# Recognition of a tRNA-specific adenosine deaminase by a minibinder

The target is a tRNA-specific adenosine deaminase from Bacteroidota.

Target sequence: MNRPGFDDIYMELAQNLAQKSHCVKIKVGAVLTRDTRIISLGYNGPPAGTHNCDEEWPERGCARDRKGGCSLAIHAEENAILYAAKNNSQIEGATLYVTLSPCLACARVIFTTGIKKVIYLKSYAEYKGIESDEGVDFLRQFKVEVVQYQTPANK

Starting binder sequence: NLFRILRKSFRKLVKLYLEEVEDDPEYREELREHEKEFDERMEELEEELGGDGDDPEDEQRAVDGFMDLFQEIIDAFRELDRRRQ

Backbone model:
Amino acid sequence: MNRPGFDDIYMELAQNLAQKSHCVKIKVGAVLTRDTRIISLGYNGPPAGTHNCDEEWPERGCARDRKGGCSLAIHAEENAILYAAKNNSQIEGATLYVTLSPCLACARVIFTTGIKKVIYLKSYAEYKGIESDEGVDFLRQFKVEVVQYQTPANK
Amino acid sequence: NLFRILRKSFRKLVKLYLEEVEDDPEYREELREHEKEFDERMEELEEELGGDGDDPEDEQRAVDGFMDLFQEIIDAFRELDRRRQ
């Protein structure tokens, strides 16, 4: 380990932040770093100043779209990226730690902002029971380093 | 409680740094001083916000305050590392 467990610390922090999510479907946390410095934190939830999902839709966790999915919540990685942008942090070259692999829409944002590495804990494809992880595949196709976090063996 | 979660994460970071530098007592003492400063400032932030952390606006302010303080402490640790090299 180069710095003994910066990845471990940042993933643990992302997991702790996920606990603050009001989403009843899945709780996701994110930490954005550059040169080992935290430049932003995030967890999934509705935009600031709107309704929390578990307050308005306790059984579904989010506002409905046409397919009954979430139409309001901002993903953890989007919140982290937006917060960094609002604070004029340099995102180019950053590393993103996220507790669930990014969806395709978030993967496009990740690529466009110049994030160079994504470390994820759990696969979205495995969570949904599908064969391919579209966000991970997109990022790898366009040369963003994507690694699934490995829990230390001697926990 | 959000404050407890954030403080726990920071303490683990300090522990990892301390493990890296077991043979440098001056560096270790400075790390501990920054850890104490972090705890004191987080406690002050918790008191300023009313201490219960249930209000969503208080939670956002706590996260924002944590990010600012955490960045300050990380910068201090990087400066300590720079001085050792």

Nothing here is measured in a laboratory: the structures are predicted, and each effect is judged from the computed interface.

## The binder's first and third helices

The first mutant, Leu16Phe in binder helix 1, is expected to make little difference. Neither it nor the starting design can be placed reliably on the target, so there are no contacts to compare. The starting design is kept.

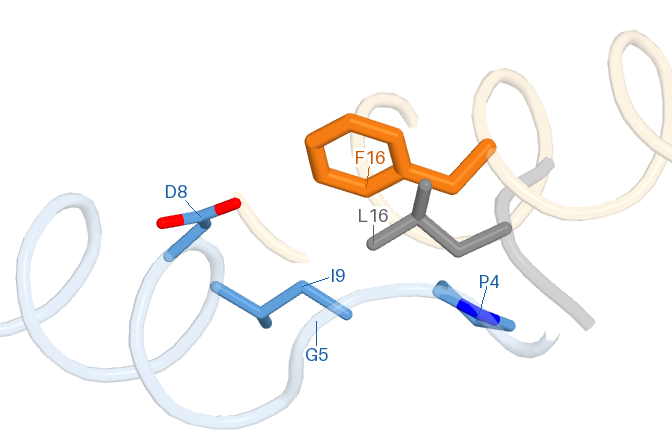
Leu16Phe is shown near target Pro4, Gly5, Asp8 and Ile9, with the old side chain gray, the new one orange and target residues blue. Each close-up shows one of several predicted models, with close polar atoms joined by dashes; the text counts only contacts that most of the models share.

With Gln71Asn in helix 3, the modelled interaction gets much stronger. The binder now takes a defined position, where Asn71 rests against target Arg37 and hydrogen-bonds to the backbone of target Ile38. Asparagine has the same amide as glutamine on a chain one carbon shorter, which probably suits the distance to this strand. This mutant becomes the best design so far.

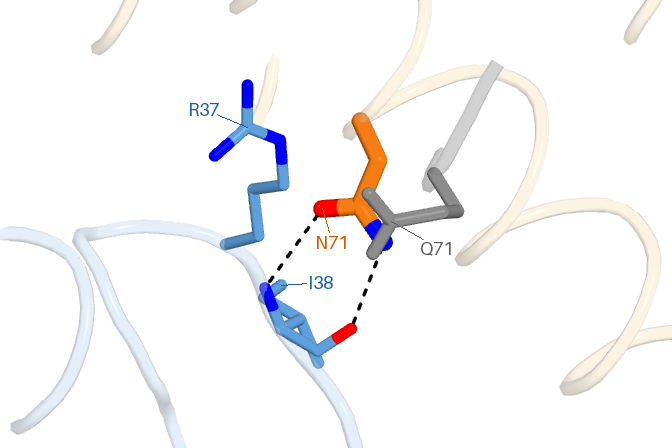
Gln71Asn is shown beside target Arg37 and Ile38.

## The target's N-terminal helix

Lys8His/Lys12Ile/Ile74Trp is expected to hurt badly and is dropped. Both binder lysines form salt bridges with target Glu12. In their place, His8 only grazes target Asn16, and Ile12 touches Glu12 without balancing its charge. Trp74 packs against target Phe6 and Ile9, where isoleucine makes only glancing contacts, and helix 1 exchanges several partners. The lost charge pairs are a plausible cause, but the bulky tryptophan may also contribute.

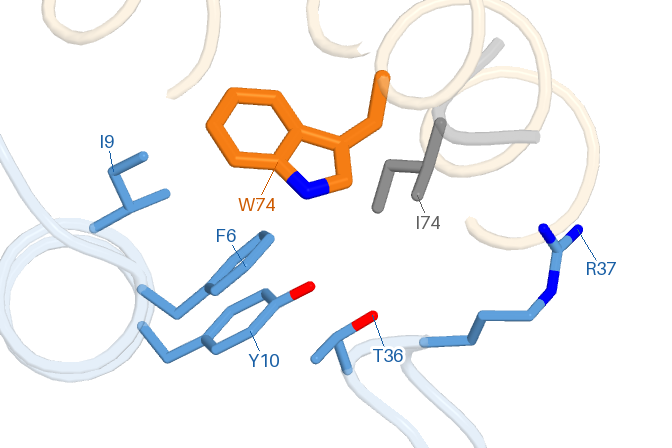
Ile74Trp is shown among target Phe6, Ile9, Tyr10, Thr36 and Arg37.

Leu13Trp/Phe70Val weakens the modelled interaction and is also left behind. Each position gives up an aromatic partner: binder Trp13 keeps target Ile9 but loses Phe6, and binder Val70 keeps target Ile38 but loses Tyr10. The salt bridge from binder Lys8 disappears too. New contacts with target Met1, Arg3 and Asn16 apparently do not compensate, and either mutation could be responsible.

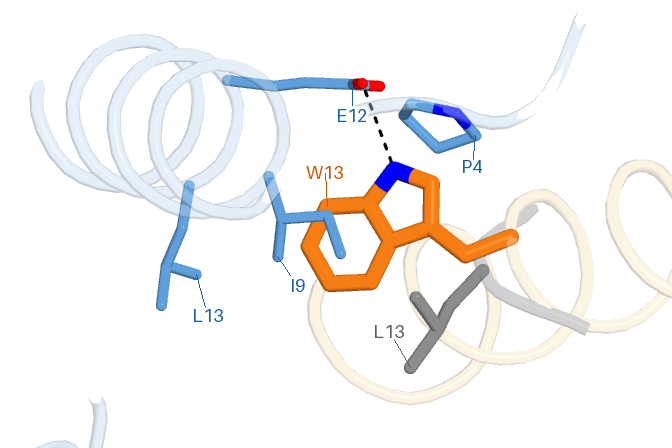
Leu13Trp is shown near target Pro4, Ile9, Glu12 and Leu13, with the old binder superimposed on the new pose.

The pair Ser9Phe/Asp64Ile is expected to hurt. Binder Ser9 touches target Leu13, and phenylalanine extends that contact to target Ile9 and Tyr10. However, binder Lys8, Lys12 and Leu16 each lose a contact, as though the ring were nudging helix 1 aside. Ile64, meanwhile, cannot reproduce the aspartate's hydrogen bond to target Tyr83. The extra hydrophobic contact comes with a loss of polar pairing, and neither mutation is kept.

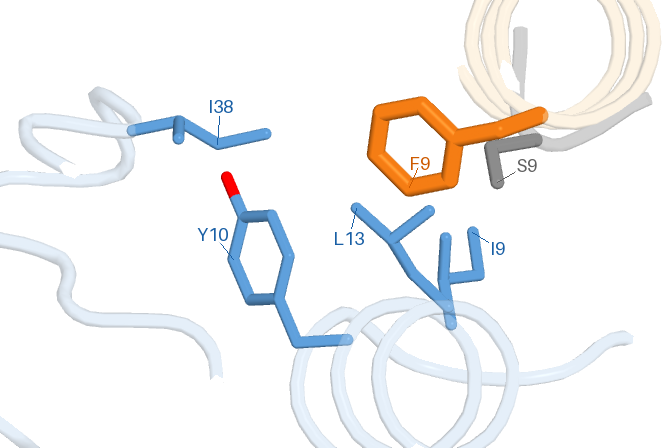
Ser9Phe is shown with target Ile9, Tyr10, Leu13 and Ile38.

## The strand around target Ile38

When Asn71Tyr is introduced, the modelled interaction gets much weaker, and the binder no longer has a reliable placement. A long aromatic side chain probably cannot fit beside target Arg37 while replacing the amide's hydrogen bond to the target Ile38 backbone. Since glutamine also leaves the placement uncertain, the site seems to demand a precise length as well as polarity. Asn71 stays.

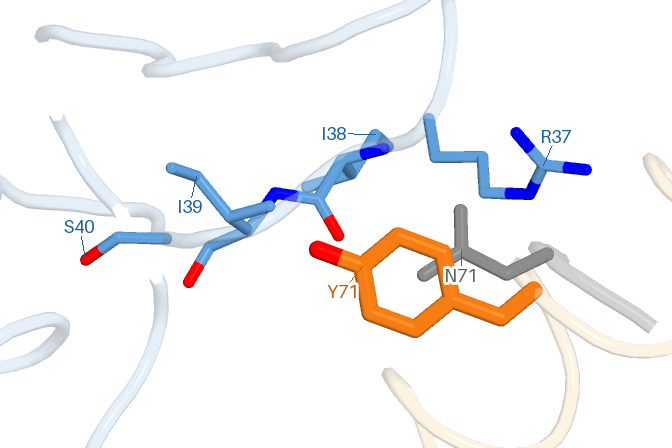
Asn71Tyr is shown along target Arg37, Ile38, Ile39 and Ser40, with the mutant superimposed on the earlier design's pose.

Phe70Leu is expected to hurt greatly. The binder's phenylalanine spans target Tyr10 in the helix and Ile38 in the strand, whereas leucine reaches only Ile38. Other contacts rearrange: binder Phe66 gains target Leu13, for example, while binder Lys8 loses its salt bridge. Hydrophobic character alone appears insufficient here, and Phe70 is retained.

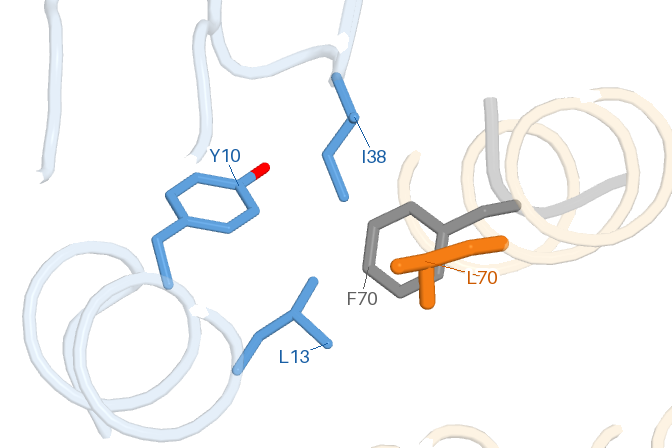
Phe70Leu is shown with target Tyr10, Leu13 and Ile38.

Asp75Gln/Asp81Glu leaves the modelled interaction about the same. At binder position 75, a salt bridge to target Arg37 becomes a hydrogen bond, while Glu81 preserves the salt bridge to target Arg3. A few other contacts shift, but both arginines still have polar partners, which may explain the tolerance. The best design so far is unchanged.

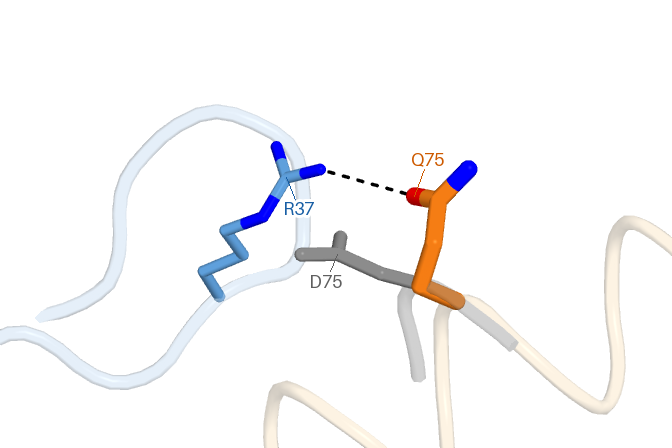
Asp75Gln is shown next to target Arg37.

Met67Ile is expected to help. The binder's methionine lies against target Ile38, Ile39, Ser40 and Tyr83, and isoleucine keeps all of these except Ile39, so the contacts alone do not explain the gain. One possibility is that a compact, branched side chain fills the site with less flexibility to give up. Ile67 joins Asn71 in the best design so far.

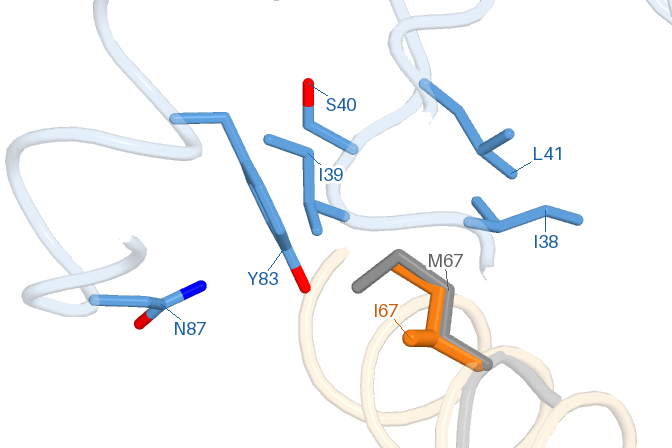
Met67Ile is shown among target Ile38, Ile39, Ser40, Leu41, Tyr83 and Asn87.

## Binder helix 1 and the neighbouring face of helix 3

With Leu16Arg/Glu20Phe/Val63Gly, the modelled interaction gets far weaker. Binder Arg16 trades leucine's packing against target Gly5 and Ile9 for salt bridges to target Asp8 and Glu12. Phe20 makes the opposite trade, giving up a salt bridge to target Arg3 to lie along target Asn2, Arg3 and Pro4. Gly63 scarcely reaches target Leu41 and Tyr83, which valine covers, and glycine also tends to destabilize helices. The effects cannot be separated, and the mutant is discarded despite its new charge pairs.

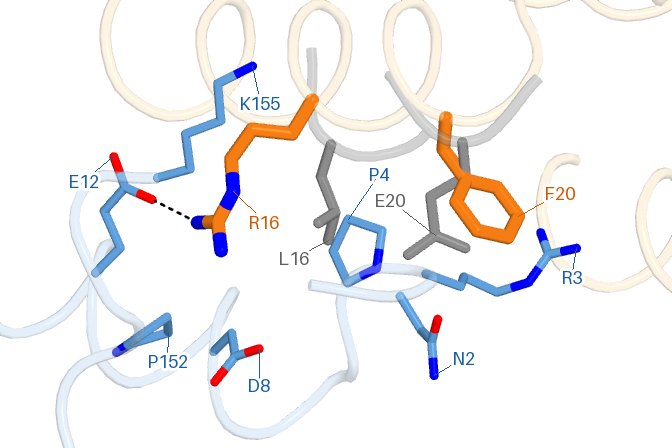
Leu16Arg/Glu20Phe is shown near target Asn2, Arg3, Pro4, Asp8 and Glu12, with the old binder superimposed on the new pose.

Leu6Phe/Ile74Asn strengthens the modelled interaction. Binder Phe6 settles against target Leu41, which leucine only brushes. Asn74 keeps isoleucine's contact with the target's own Phe6 and adds a hydrogen bond to the backbone of target Thr36. Elsewhere, binder Leu2 gains target Lys20, and binder Ser9 loses target Leu13. Fuller packing, the hydrogen bond or both could account for the improvement, and the two mutations go forward together.

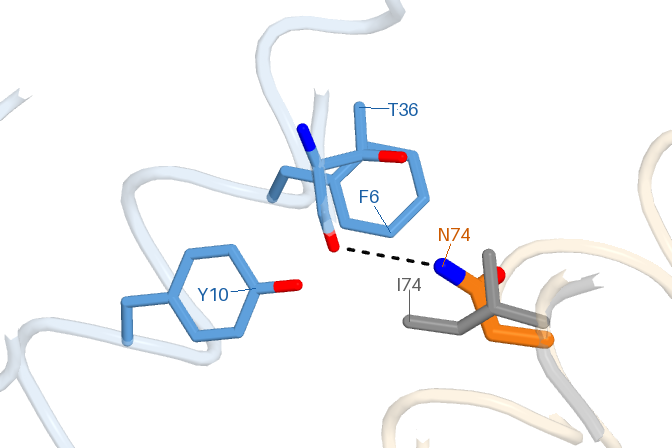
Ile74Asn is shown with target Phe6, Tyr10 and Thr36.

Lys12Arg/Leu13Met is expected neither to help nor to hurt appreciably. Like lysine, binder Arg12 touches target Ile9 and pairs with target Glu12. Binder Met13 stays against target Phe6, although it loses Ile9. Preserving a positive charge at one position and a hydrophobic chain at the other seems to be enough. The mutant is not adopted.

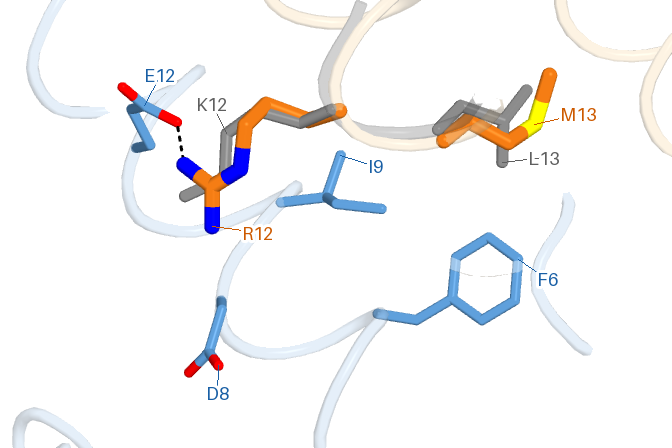
Lys12Arg/Leu13Met is shown opposite target Phe6, Asp8, Ile9 and Glu12.

## The surface around target Phe6 and Tyr10

Phe70Met makes the modelled interaction weaker. Methionine loses the ring's contact with target Tyr10 and only skims target Ile38. Binder Phe66 picks up target Leu13, but a flexible chain seems a poor substitute for a broad, flat ring, and Phe70 remains.

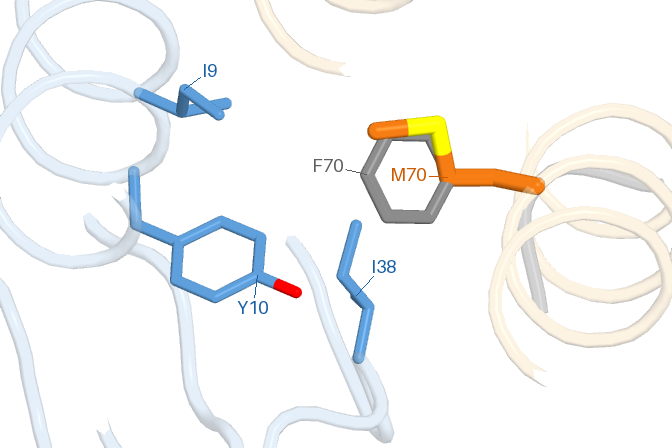
Phe70Met is shown near target Ile9, Tyr10 and Ile38.

The triple mutant Lys36Arg/Asn74Leu/Asp81Glu is expected to help, and it becomes the best design so far. Binder Leu74 gives up the backbone hydrogen bond but packs against target Thr36 and Arg37 as well as Phe6, and binder Ser9 regains target Leu13. Binder position 36, in helix 2, has no lasting target contact before or after, while Glu81 keeps the salt bridge to target Arg3. Leu74 is the likeliest contributor, although no mutant tests it alone.

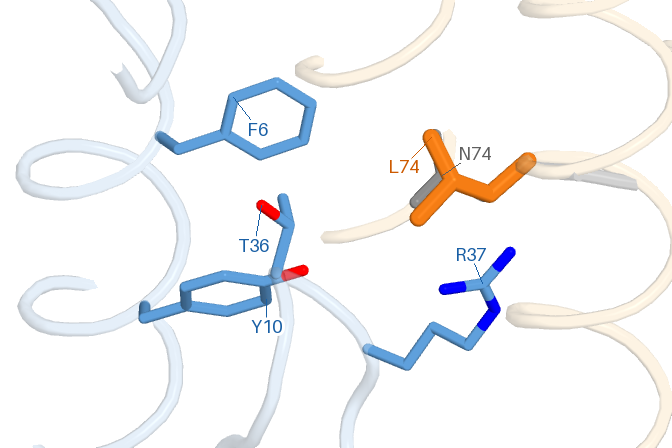
Asn74Leu is shown among target Phe6, Tyr10, Thr36 and Arg37.

With Phe70Ile, the modelled interaction gets weaker. Isoleucine holds on to target Ile38 but not Tyr10. Further along the helix, binder Leu74 loses target Thr36 and Arg37, and binder Arg78 loses its hydrogen bond to the backbone of target Asp35. The ring may therefore help to seat this stretch of helix 3. The mutation is not kept.

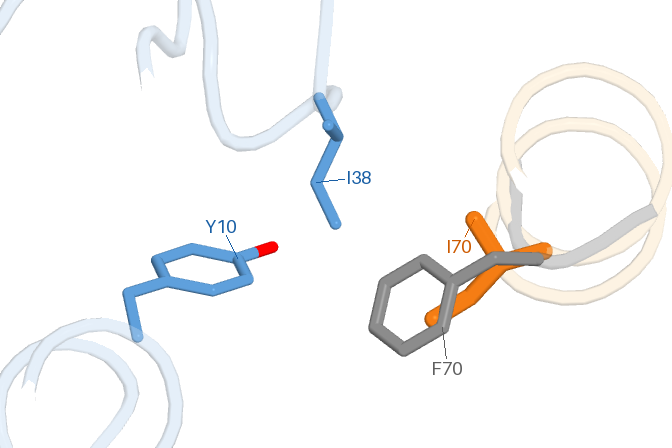
Phe70Ile is shown beside target Tyr10 and Ile38.

Phe70Leu, now made in the design carrying Ile67 and Leu74, is expected to hurt severely. Leucine again touches target Ile38 without reaching Tyr10. Binder Leu74 loses target Thr36 and Arg37, and the salt bridge between binder Asp54 and target Lys20 disappears. The gains made elsewhere apparently do not make the ring dispensable, so Phe70 stays.

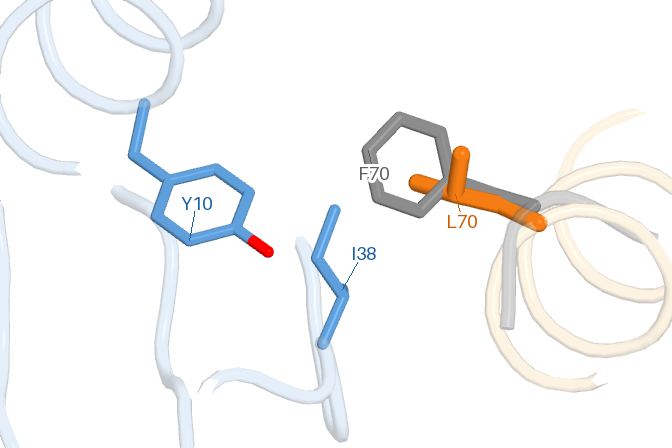
Phe70Leu is shown beside target Tyr10 and Ile38.

## The whole interface

The best design overall carries Leu6Phe/Lys36Arg/Met67Ile/Gln71Asn/Ile74Leu/Asp81Glu. Its modelled interaction is far stronger than that of the starting design, and its interface is predicted with confidence.

Final binder sequence: NLFRIFRKSFRKLVKLYLEEVEDDPEYREELREHEREFDERMEELEEELGGDGDDPEDEQRAVDGFIDLFNEILDAFRELERRRQ

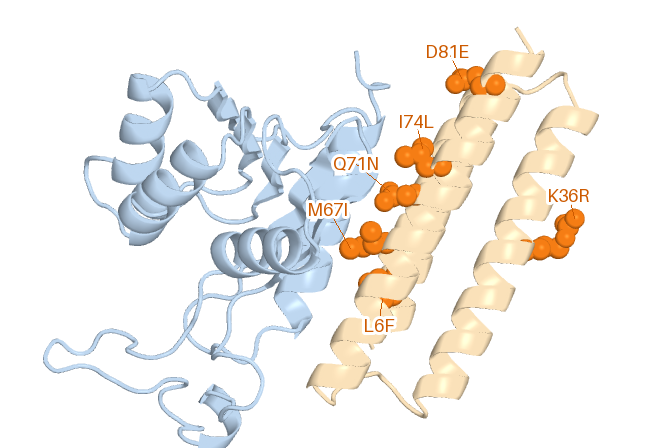
The final complex is shown with the target pale blue, the binder pale orange and the side chains that differ from the start as orange spheres.

The predictions favor a binder anchored by two neighbours in helix 3. Position 71 calls for asparagine, whose short amide bonds to the backbone of target Ile38. Position 70 calls for phenylalanine, whose ring spans target Tyr10 and Ile38. Around them, isoleucine is preferred to methionine at 67, and Val63, Phe66 and Leu74 extend the hydrophobic face, although their individual contributions are untested.

In helix 1, the favored design sets hydrophobic side chains at position 6 against target Leu41, and at 13 and 16 against target Phe6 and Ile9. Positive charges at binder positions 8 and 12 meet target Glu12. At the margins, binder Asp64 hydrogen-bonds to target Tyr83, while Asp75 and Glu81 pair with target Arg37 and Arg3. Conservative replacements at binder positions 12, 13, 75 and 81 appear tolerated.

The predictions most clearly disfavor glutamine or tyrosine at 71, and leucine, isoleucine or methionine at 70. Less certainly, because the evidence comes from combined mutations, they argue against removing the partners of target Glu12, placing large rings at binder positions 9, 13 or 74, and giving up the hydrophobic packing at 16 and 63.